# Interface mutations in a nanobody against a pyridoxal phosphate-dependent aminotransferase

The target is an aminotransferase class I/II-fold pyridoxal phosphate-dependent enzyme from Alphaproteobacteria.

Target sequence, possibly a single domain: VVAGVRAALRHLKADGAPRRALAARAASIKAGMQRLRLPVLPSPSHILPVMIGDAATARAVTDALMDEHGVYIQPVNFPTVPRGTERLRVTPTPLHSDDDEDHLLQALAAVWADNADWRRFSAAALRTVEPA

Starting nanobody, numbered sequentially along the chain: QVQLVETGGGLVQAGGSLRLSCAASGNISSIDIMGWYRQAPGKQRELVAAITSKGRTDYADSVQGRFTISRDNAKNAVYLQMNSLTPEDTAVYFCNAEILLRGRGPSFEDYWGQGTQVTVSS

Predicted starting complex, target first:
Amino acid sequence: VVAGVRAALRHLKADGAPRRALAARAASIKAGMQRLRLPVLPSPSHILPVMIGDAATARAVTDALMDEHGVYIQPVNFPTVPRGTERLRVTPTPLHSDDDEDHLLQALAAVWADNADWRRFSAAALRTVEPA
Amino acid sequence: QVQLVETGGGLVQAGGSLRLSCAASGNISSIDIMGWYRQAPGKQRELVAAITSKGRTDYADSVQGRFTISRDNAKNAVYLQMNSLTPEDTAVYFCNAEILLRGRGPSFEDYWGQGTQVTVSS
């Protein structure tokens, strides 16, 4: 058994390839969300926050994503964020495939198209967080 | 490829009612969201009401309780019942349709009508 060889392979992947793959995947998902006009917030990290703007709507969106599409996205509610700025936290990984990304974007698009409350609350919430 | 035609606008006295209609025609498989926007002179176009293919609705705060949006999916038509009208409702009202293109790399296409004038006199 060659434990040193497996450690060396993991080391080679950790030096840059997974970080570059993560950044590329995050950018690709963000571009897809922007193409769909989803209310994605700026983020300094690979995590992609998507504005909801209402706690009940965040629960409904999260439930629809899971129940109808098999996609779990972590919601973030008060007190972690201020009331009226509830959001989803989309967390890409470097192991996500193009098919995983497409599945995610299809799910988000379908729920966004069917949830008029999400569209309304997110627009209102974005006005409160934008600079004057 | 998709054309939206609004009808039902006109002049009405304050407190009165109007019903706007919009029908979509052309090469349409399905429309995901239909809605009404309005634009008063010197102002930006604003959402009035939207309705999804499953019937979920959303309204601007200024019209909540006075306006009712509905749709007929078989006819690709959307309607706006406007009650208790005030002069502040005076605007050109535009029909909007959004179609989700569900292929690889999904996106939305927007379609707009030419608009219909609603004028509410005091």

All structures and binding changes are computed predictions, not laboratory measurements.

## 1. Ile33Glu and Ser53Arg

With Ile33Glu and Ser53Arg, the predicted call is that binding is sharply down. In the starting design, Ile33 of CDR1 lies against target Ala113 and Arg119, while Ser53 of CDR2 has no consistent partner. The variant cannot be placed reliably on the target. Putting a charge in a nonpolar contact may be costly, but the mutations are not tested separately.

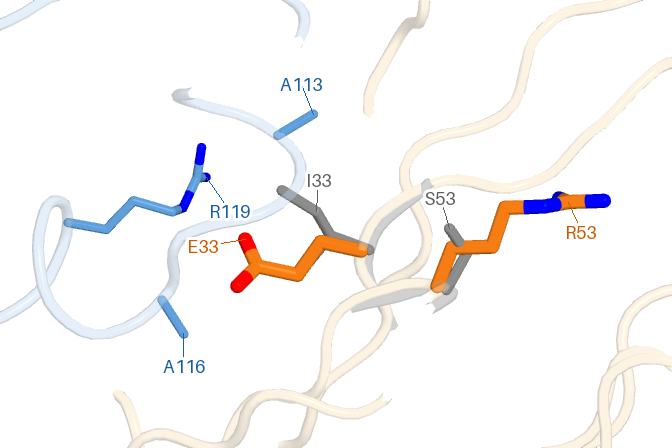
Ile33Glu and Ser53Arg are overlaid on the earlier pose near target Ala113, Ala116 and Arg119, with old side chains gray, new ones orange and target residues blue. The close-ups each come from a single predicted structure, whose polar contacts are dashed; only those that persist from model to model count as bonds in the text.

## 2. Asp58Trp and Asp110Gln

The Asp58Trp/Asp110Gln variant, modelled with the target, is seemingly a stronger binder and becomes the incumbent. In CDR2, Asp58 forms a salt bridge with target Arg120 but sits close to the like charge of target Asp117. Tryptophan plausibly relieves that repulsion while laying a broad ring against Arg120. In CDR3, Gln110 only grazes target Arg37, giving up the aspartate's salt bridge. Binder Glu98 also loses its bridge to target Arg119, while binder Arg104 gains one to target Asp102.

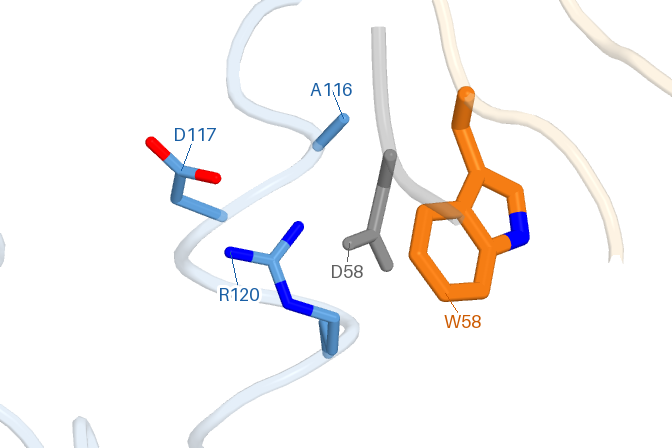
Asp58Trp is shown with target Ala116, Asp117 and Arg120.

## 3. Arg56Asp and Ser107Lys

Upon Arg56Asp and Ser107Lys, the complex is predicted to form far less readily. The incumbent's Arg56, in CDR2, pairs with target Asp114, and its Ser107, in CDR3, rests against target Arg35. No dependable binding geometry emerges for the variant. Each mutation would place like charges together, so either could be responsible.

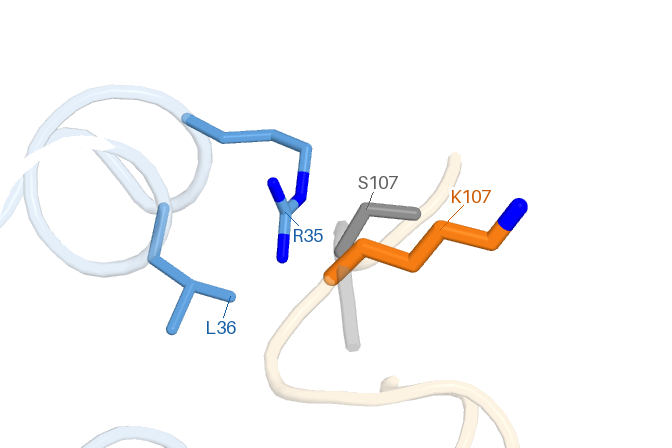
Ser107Lys is overlaid on the earlier pose beside target Arg35 and Leu36.

## 4. Asp32Glu and Arg104Gln

For Asp32Glu with Arg104Gln, predicted binding is steeply down. Asp32 of CDR1 only brushes target Ala113, whereas Arg104 of CDR3 forms salt bridges with target Asp99 and Asp102. The variant's placement is uncertain. Removing the positive charge from this acidic patch seems the likelier cause, though the longer Glu32 may contribute.

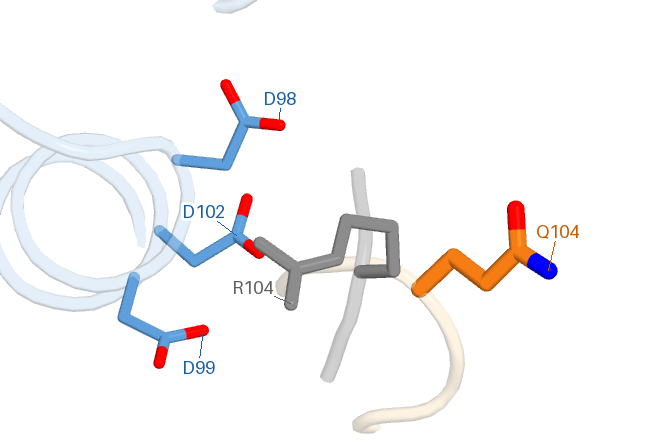
Arg104Gln is overlaid on the earlier pose near target Asp98, Asp99 and Asp102.

## 5. Arg104Asn and Gly105Ala

Modelled in complex, the Arg104Asn/Gly105Ala variant appears to be a weaker binder. The short, neutral Asn104 loses the arginine's salt bridges and scarcely reaches target Asp102. Ala105 retains the glycine's backbone hydrogen bond to that residue. The contacts again suggest that the acidic patch favors a long, positive side chain.

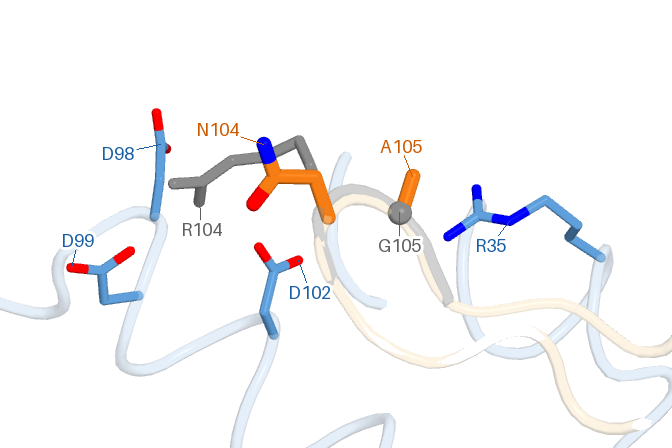
Arg104Asn and Gly105Ala are shown with target Arg35, Asp98, Asp99 and Asp102.

## 6. Lys54Arg and Arg102Tyr

After Lys54Arg and Arg102Tyr, the complex is expected to form much less readily. In the incumbent, Lys54 of CDR2 bridges target Glu68 and Asp114, and Arg102 of CDR3 lies against target Gln106. The variant has no trustworthy modelled position. Arg54 preserves charge but changes shape, while Tyr102 replaces a flexible cation with an aromatic ring; the contacts do not reveal which matters.

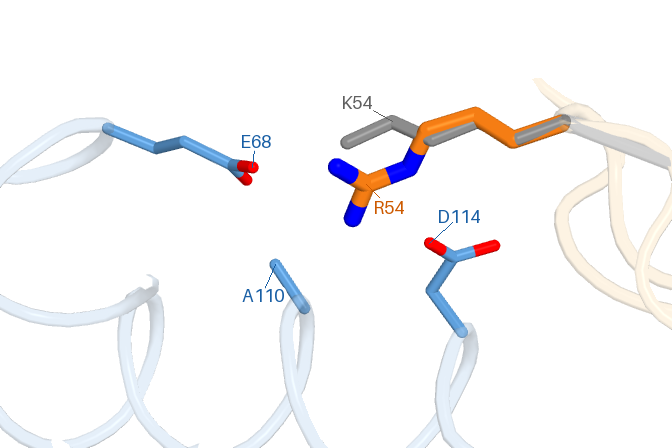
Lys54Arg is overlaid on the earlier pose near target Glu68, Ala110 and Asp114.

## 7. Arg56Lys and Ser107Thr

The prediction for Arg56Lys with Ser107Thr is that binding is sharply up, and both mutations pass into the incumbent. Lys56 preserves the salt bridge and packing with target Asp114. Thr107 hydrogen-bonds to the backbone of target Arg35, where serine only made packing contact; its branched side chain may hold the hydroxyl in place. Elsewhere, binder Glu98 regains its bridge to target Arg119, and binder Arg104 loses its bridge to target Asp102. The gain cannot be assigned to either mutation alone.

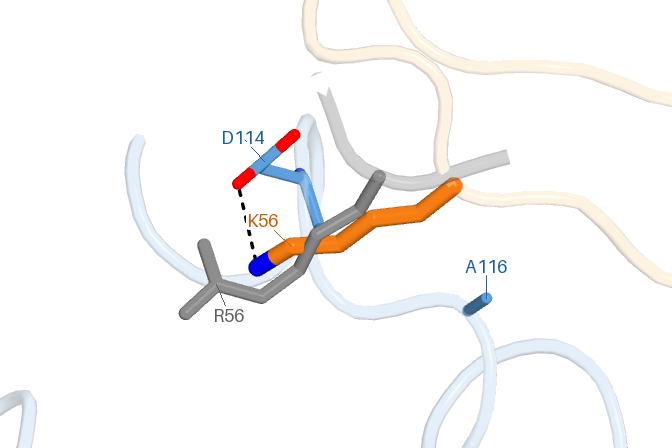
Arg56Lys is shown with target Asp114 and Ala116.

## 8. Thr57Leu and Phe108Met

The modelled Thr57Leu/Phe108Met variant looks to be a stronger binder and replaces the incumbent. Position 57 in CDR2 is marginal to target Ala116 both before and after. In CDR3, Phe108 contacts target Leu36, Ala109, Trp112 and Ala113. Met108 keeps Leu36 and Ala113, adds Arg37, and makes a main-chain hydrogen bond with the backbone of target Arg35. A flexible hydrophobic side chain may let the loop settle closer, although a contribution from Leu57 is not excluded.

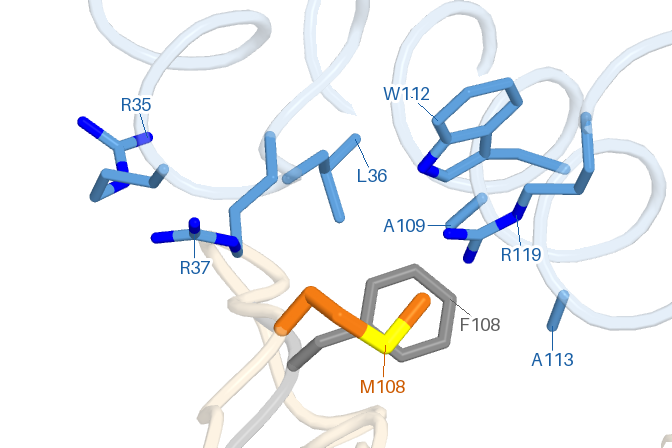
Phe108Met is shown with target Arg35, Leu36, Arg37, Ala109, Trp112, Ala113 and Arg119.

## 9. Lys54Arg and Trp58Leu

Upon Lys54Arg and Trp58Leu, the complex is predicted to form less readily. Arg54 makes a salt bridge with target Asp114 that the incumbent's lysine now lacks. Leu58 touches target Ala116, Arg119 and Arg120, just as tryptophan does. These contacts do not explain the decline. Leucine may cover the surface less fully, but arginine at 54 also accompanies the loss in variant 6.

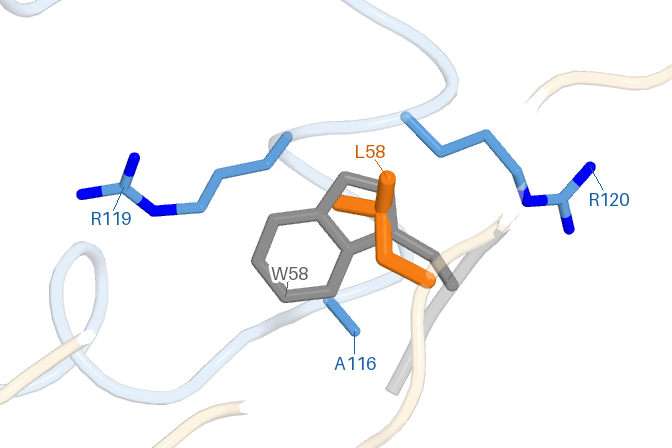
Trp58Leu is shown with target Ala116, Arg119 and Arg120.

## 10. Gly103Ala and Gln110Pro

For Gly103Ala with Gln110Pro, predicted binding is essentially flat, and the incumbent stays. Ala103 in CDR3 keeps the backbone hydrogen bond to target Gln106. Pro110 still lies against target Arg37 but lacks the hydrogen bond that Gln110 makes in the incumbent. That bond seems dispensable and a methyl group at 103 tolerable, unless the effects offset each other.

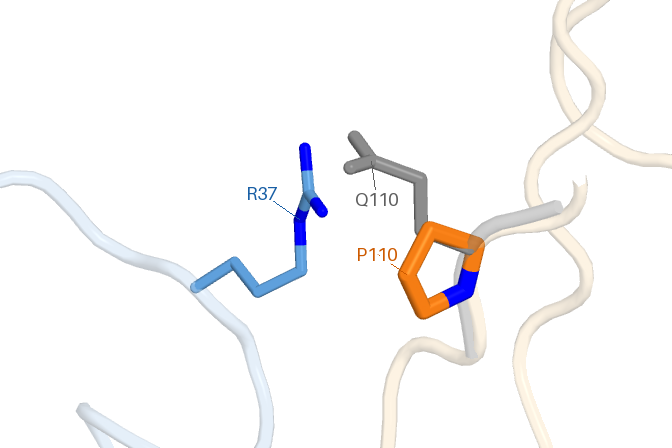
Gln110Pro is shown with target Arg37.

## 11. Arg102Asn and Gly103Phe

The Arg102Asn/Gly103Phe variant is, by prediction, a much weaker binder. Both original residues hydrogen-bond to target Gln106 through their backbones, and the variant cannot be positioned with certainty. Such bonds depend on loop shape, which a bulky ring at 103 or the loss of Arg102 could disturb.

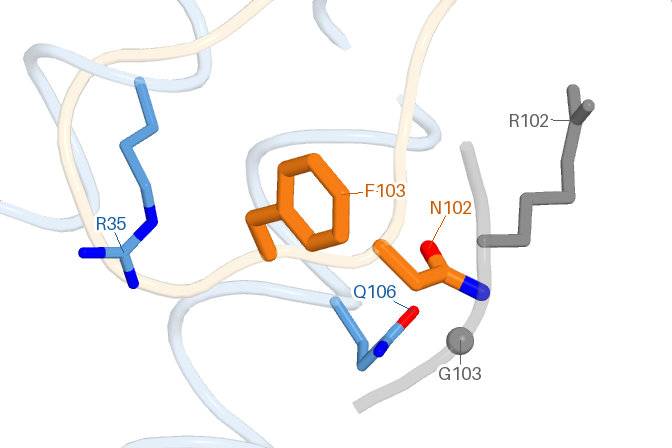
Gly103Phe and Arg102Asn are overlaid on the earlier pose near target Arg35 and Gln106.

## 12. Gly103Met and Arg104Tyr

With Gly103Met and Arg104Tyr, the complex is expected to form far less readily. The incumbent's Gly103 bonds to target Gln106, while its Arg104 pairs with target Asp99 and lies along target Asp102. The variant yields no reliable arrangement. It combines bulk at 103 with loss of charge at 104, both associated with earlier declines.

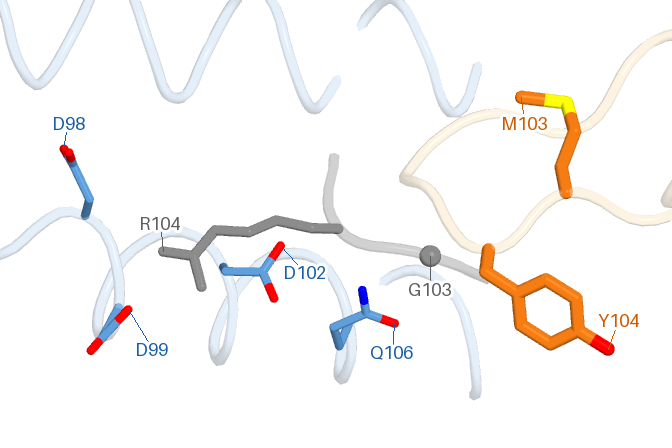
Arg104Tyr and Gly103Met are overlaid on the earlier pose near target Asp98, Asp99, Asp102 and Gln106.

## 13. Ile33Glu and Gln110Glu

The computed call for Ile33Glu with Gln110Glu is that binding is sharply down. Glu33 trades contact with target Ala113 for salt bridges to target Arg119 and Arg120, and Glu110 forms a bridge to target Arg37. However, binder Trp58 loses contact with target Ala116 and Arg119, and binder Arg102 loses its backbone bond to target Gln106. The new ion pairs apparently fail to repay the lost contacts and the cost of stripping water from charged groups.

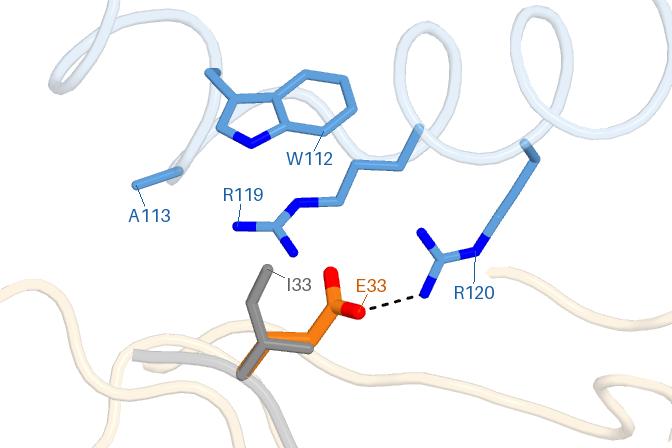
Ile33Glu is shown with target Trp112, Ala113, Arg119 and Arg120.

## 14. Leu100Trp and Pro106Gly

The Leu100Trp/Pro106Gly variant is modelled as a far weaker binder. In the incumbent's CDR3, Leu100 rests on target Ala109, and Pro106 nestles against target Leu36, Leu105 and Gln106. The variant's docking is unresolved. Tryptophan may crowd the helix surface, while glycine removes both proline's nonpolar ring and its restraint on the loop.

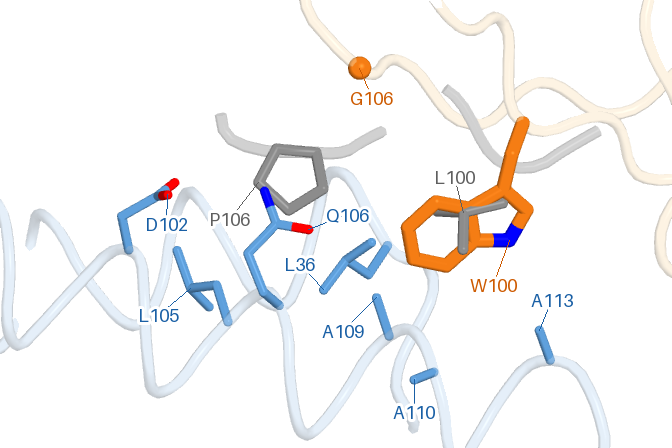
Pro106Gly and Leu100Trp are overlaid on the earlier pose near target Leu36, Asp102, Leu105, Gln106, Ala109, Ala110 and Ala113.

## 15. Glu98Tyr and Gln110Glu

Upon Glu98Tyr and Gln110Glu, the complex is predicted to form much less readily. Tyr98 in CDR3 gives up the salt bridge to target Arg119 and lies against target Arg37, which Glu110 now hardly contacts. The nanobody shifts, and CDR2 loses the Lys56 bridge and Thr52 packing with target Asp114, along with Trp58 contact with target Ala116. Glu98 may help fix the orientation, but Glu110 is also present in the poorly performing variant 13.

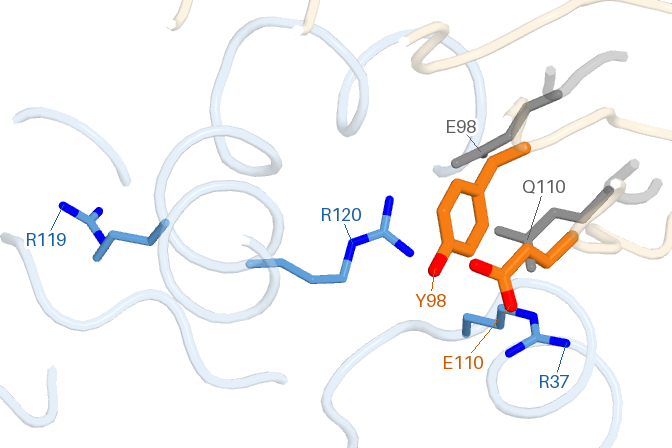
Glu98Tyr and Gln110Glu are shown with target Arg37, Arg119 and Arg120.

## What the predictions favor

The best design is variant 8, carrying Arg56Lys, Thr57Leu, Asp58Trp, Ser107Thr, Phe108Met and Asp110Gln. Its interface is modelled with confidence, and its predicted binding is far better than that of the starting design.

Final sequence: QVQLVETGGGLVQAGGSLRLSCAASGNISSIDIMGWYRQAPGKQRELVAAITSKGKLWYADSVQGRFTISRDNAKNAVYLQMNSLTPEDTAVYFCNAEILLRGRGPTMEQYWGQGTQVTVSS

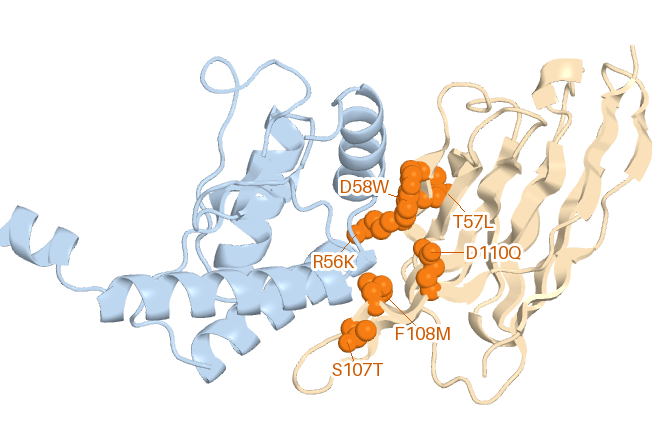
The final complex shows the target in pale blue, the binder in pale orange and side chains that differ from the start as orange spheres.

Because every variant pairs mutations, preferences at single positions are inferences. The predictions favor positive binder side chains at the target's acidic sites: Arg104 at Asp99 and Asp102, and Lys56 at Asp114, supported by Thr52 and Lys54. Binder Glu98 supplies the opposite charge for target Arg119.

Nonpolar contact is favored from binder Ile33 and Leu100 at target Ala113 and Ala109, Pro106 and Met108 around target Leu36, and the broad Trp58 across target Ala116, Arg119 and Arg120. The binder's CDR3 also appears to need a shape that preserves its backbone bonds to target Arg35, Asp102 and Gln106, with Arg102 retained, a small residue at 103 and threonine at 107. Binder position 110 accepts neutral glutamine or proline beside target Arg37.

The predictions disfavor bulk at binder position 103, neutral replacements for Arg104, arginine at 54, like charges facing each other, and glutamate at 33 or 110, even where it creates new salt bridges.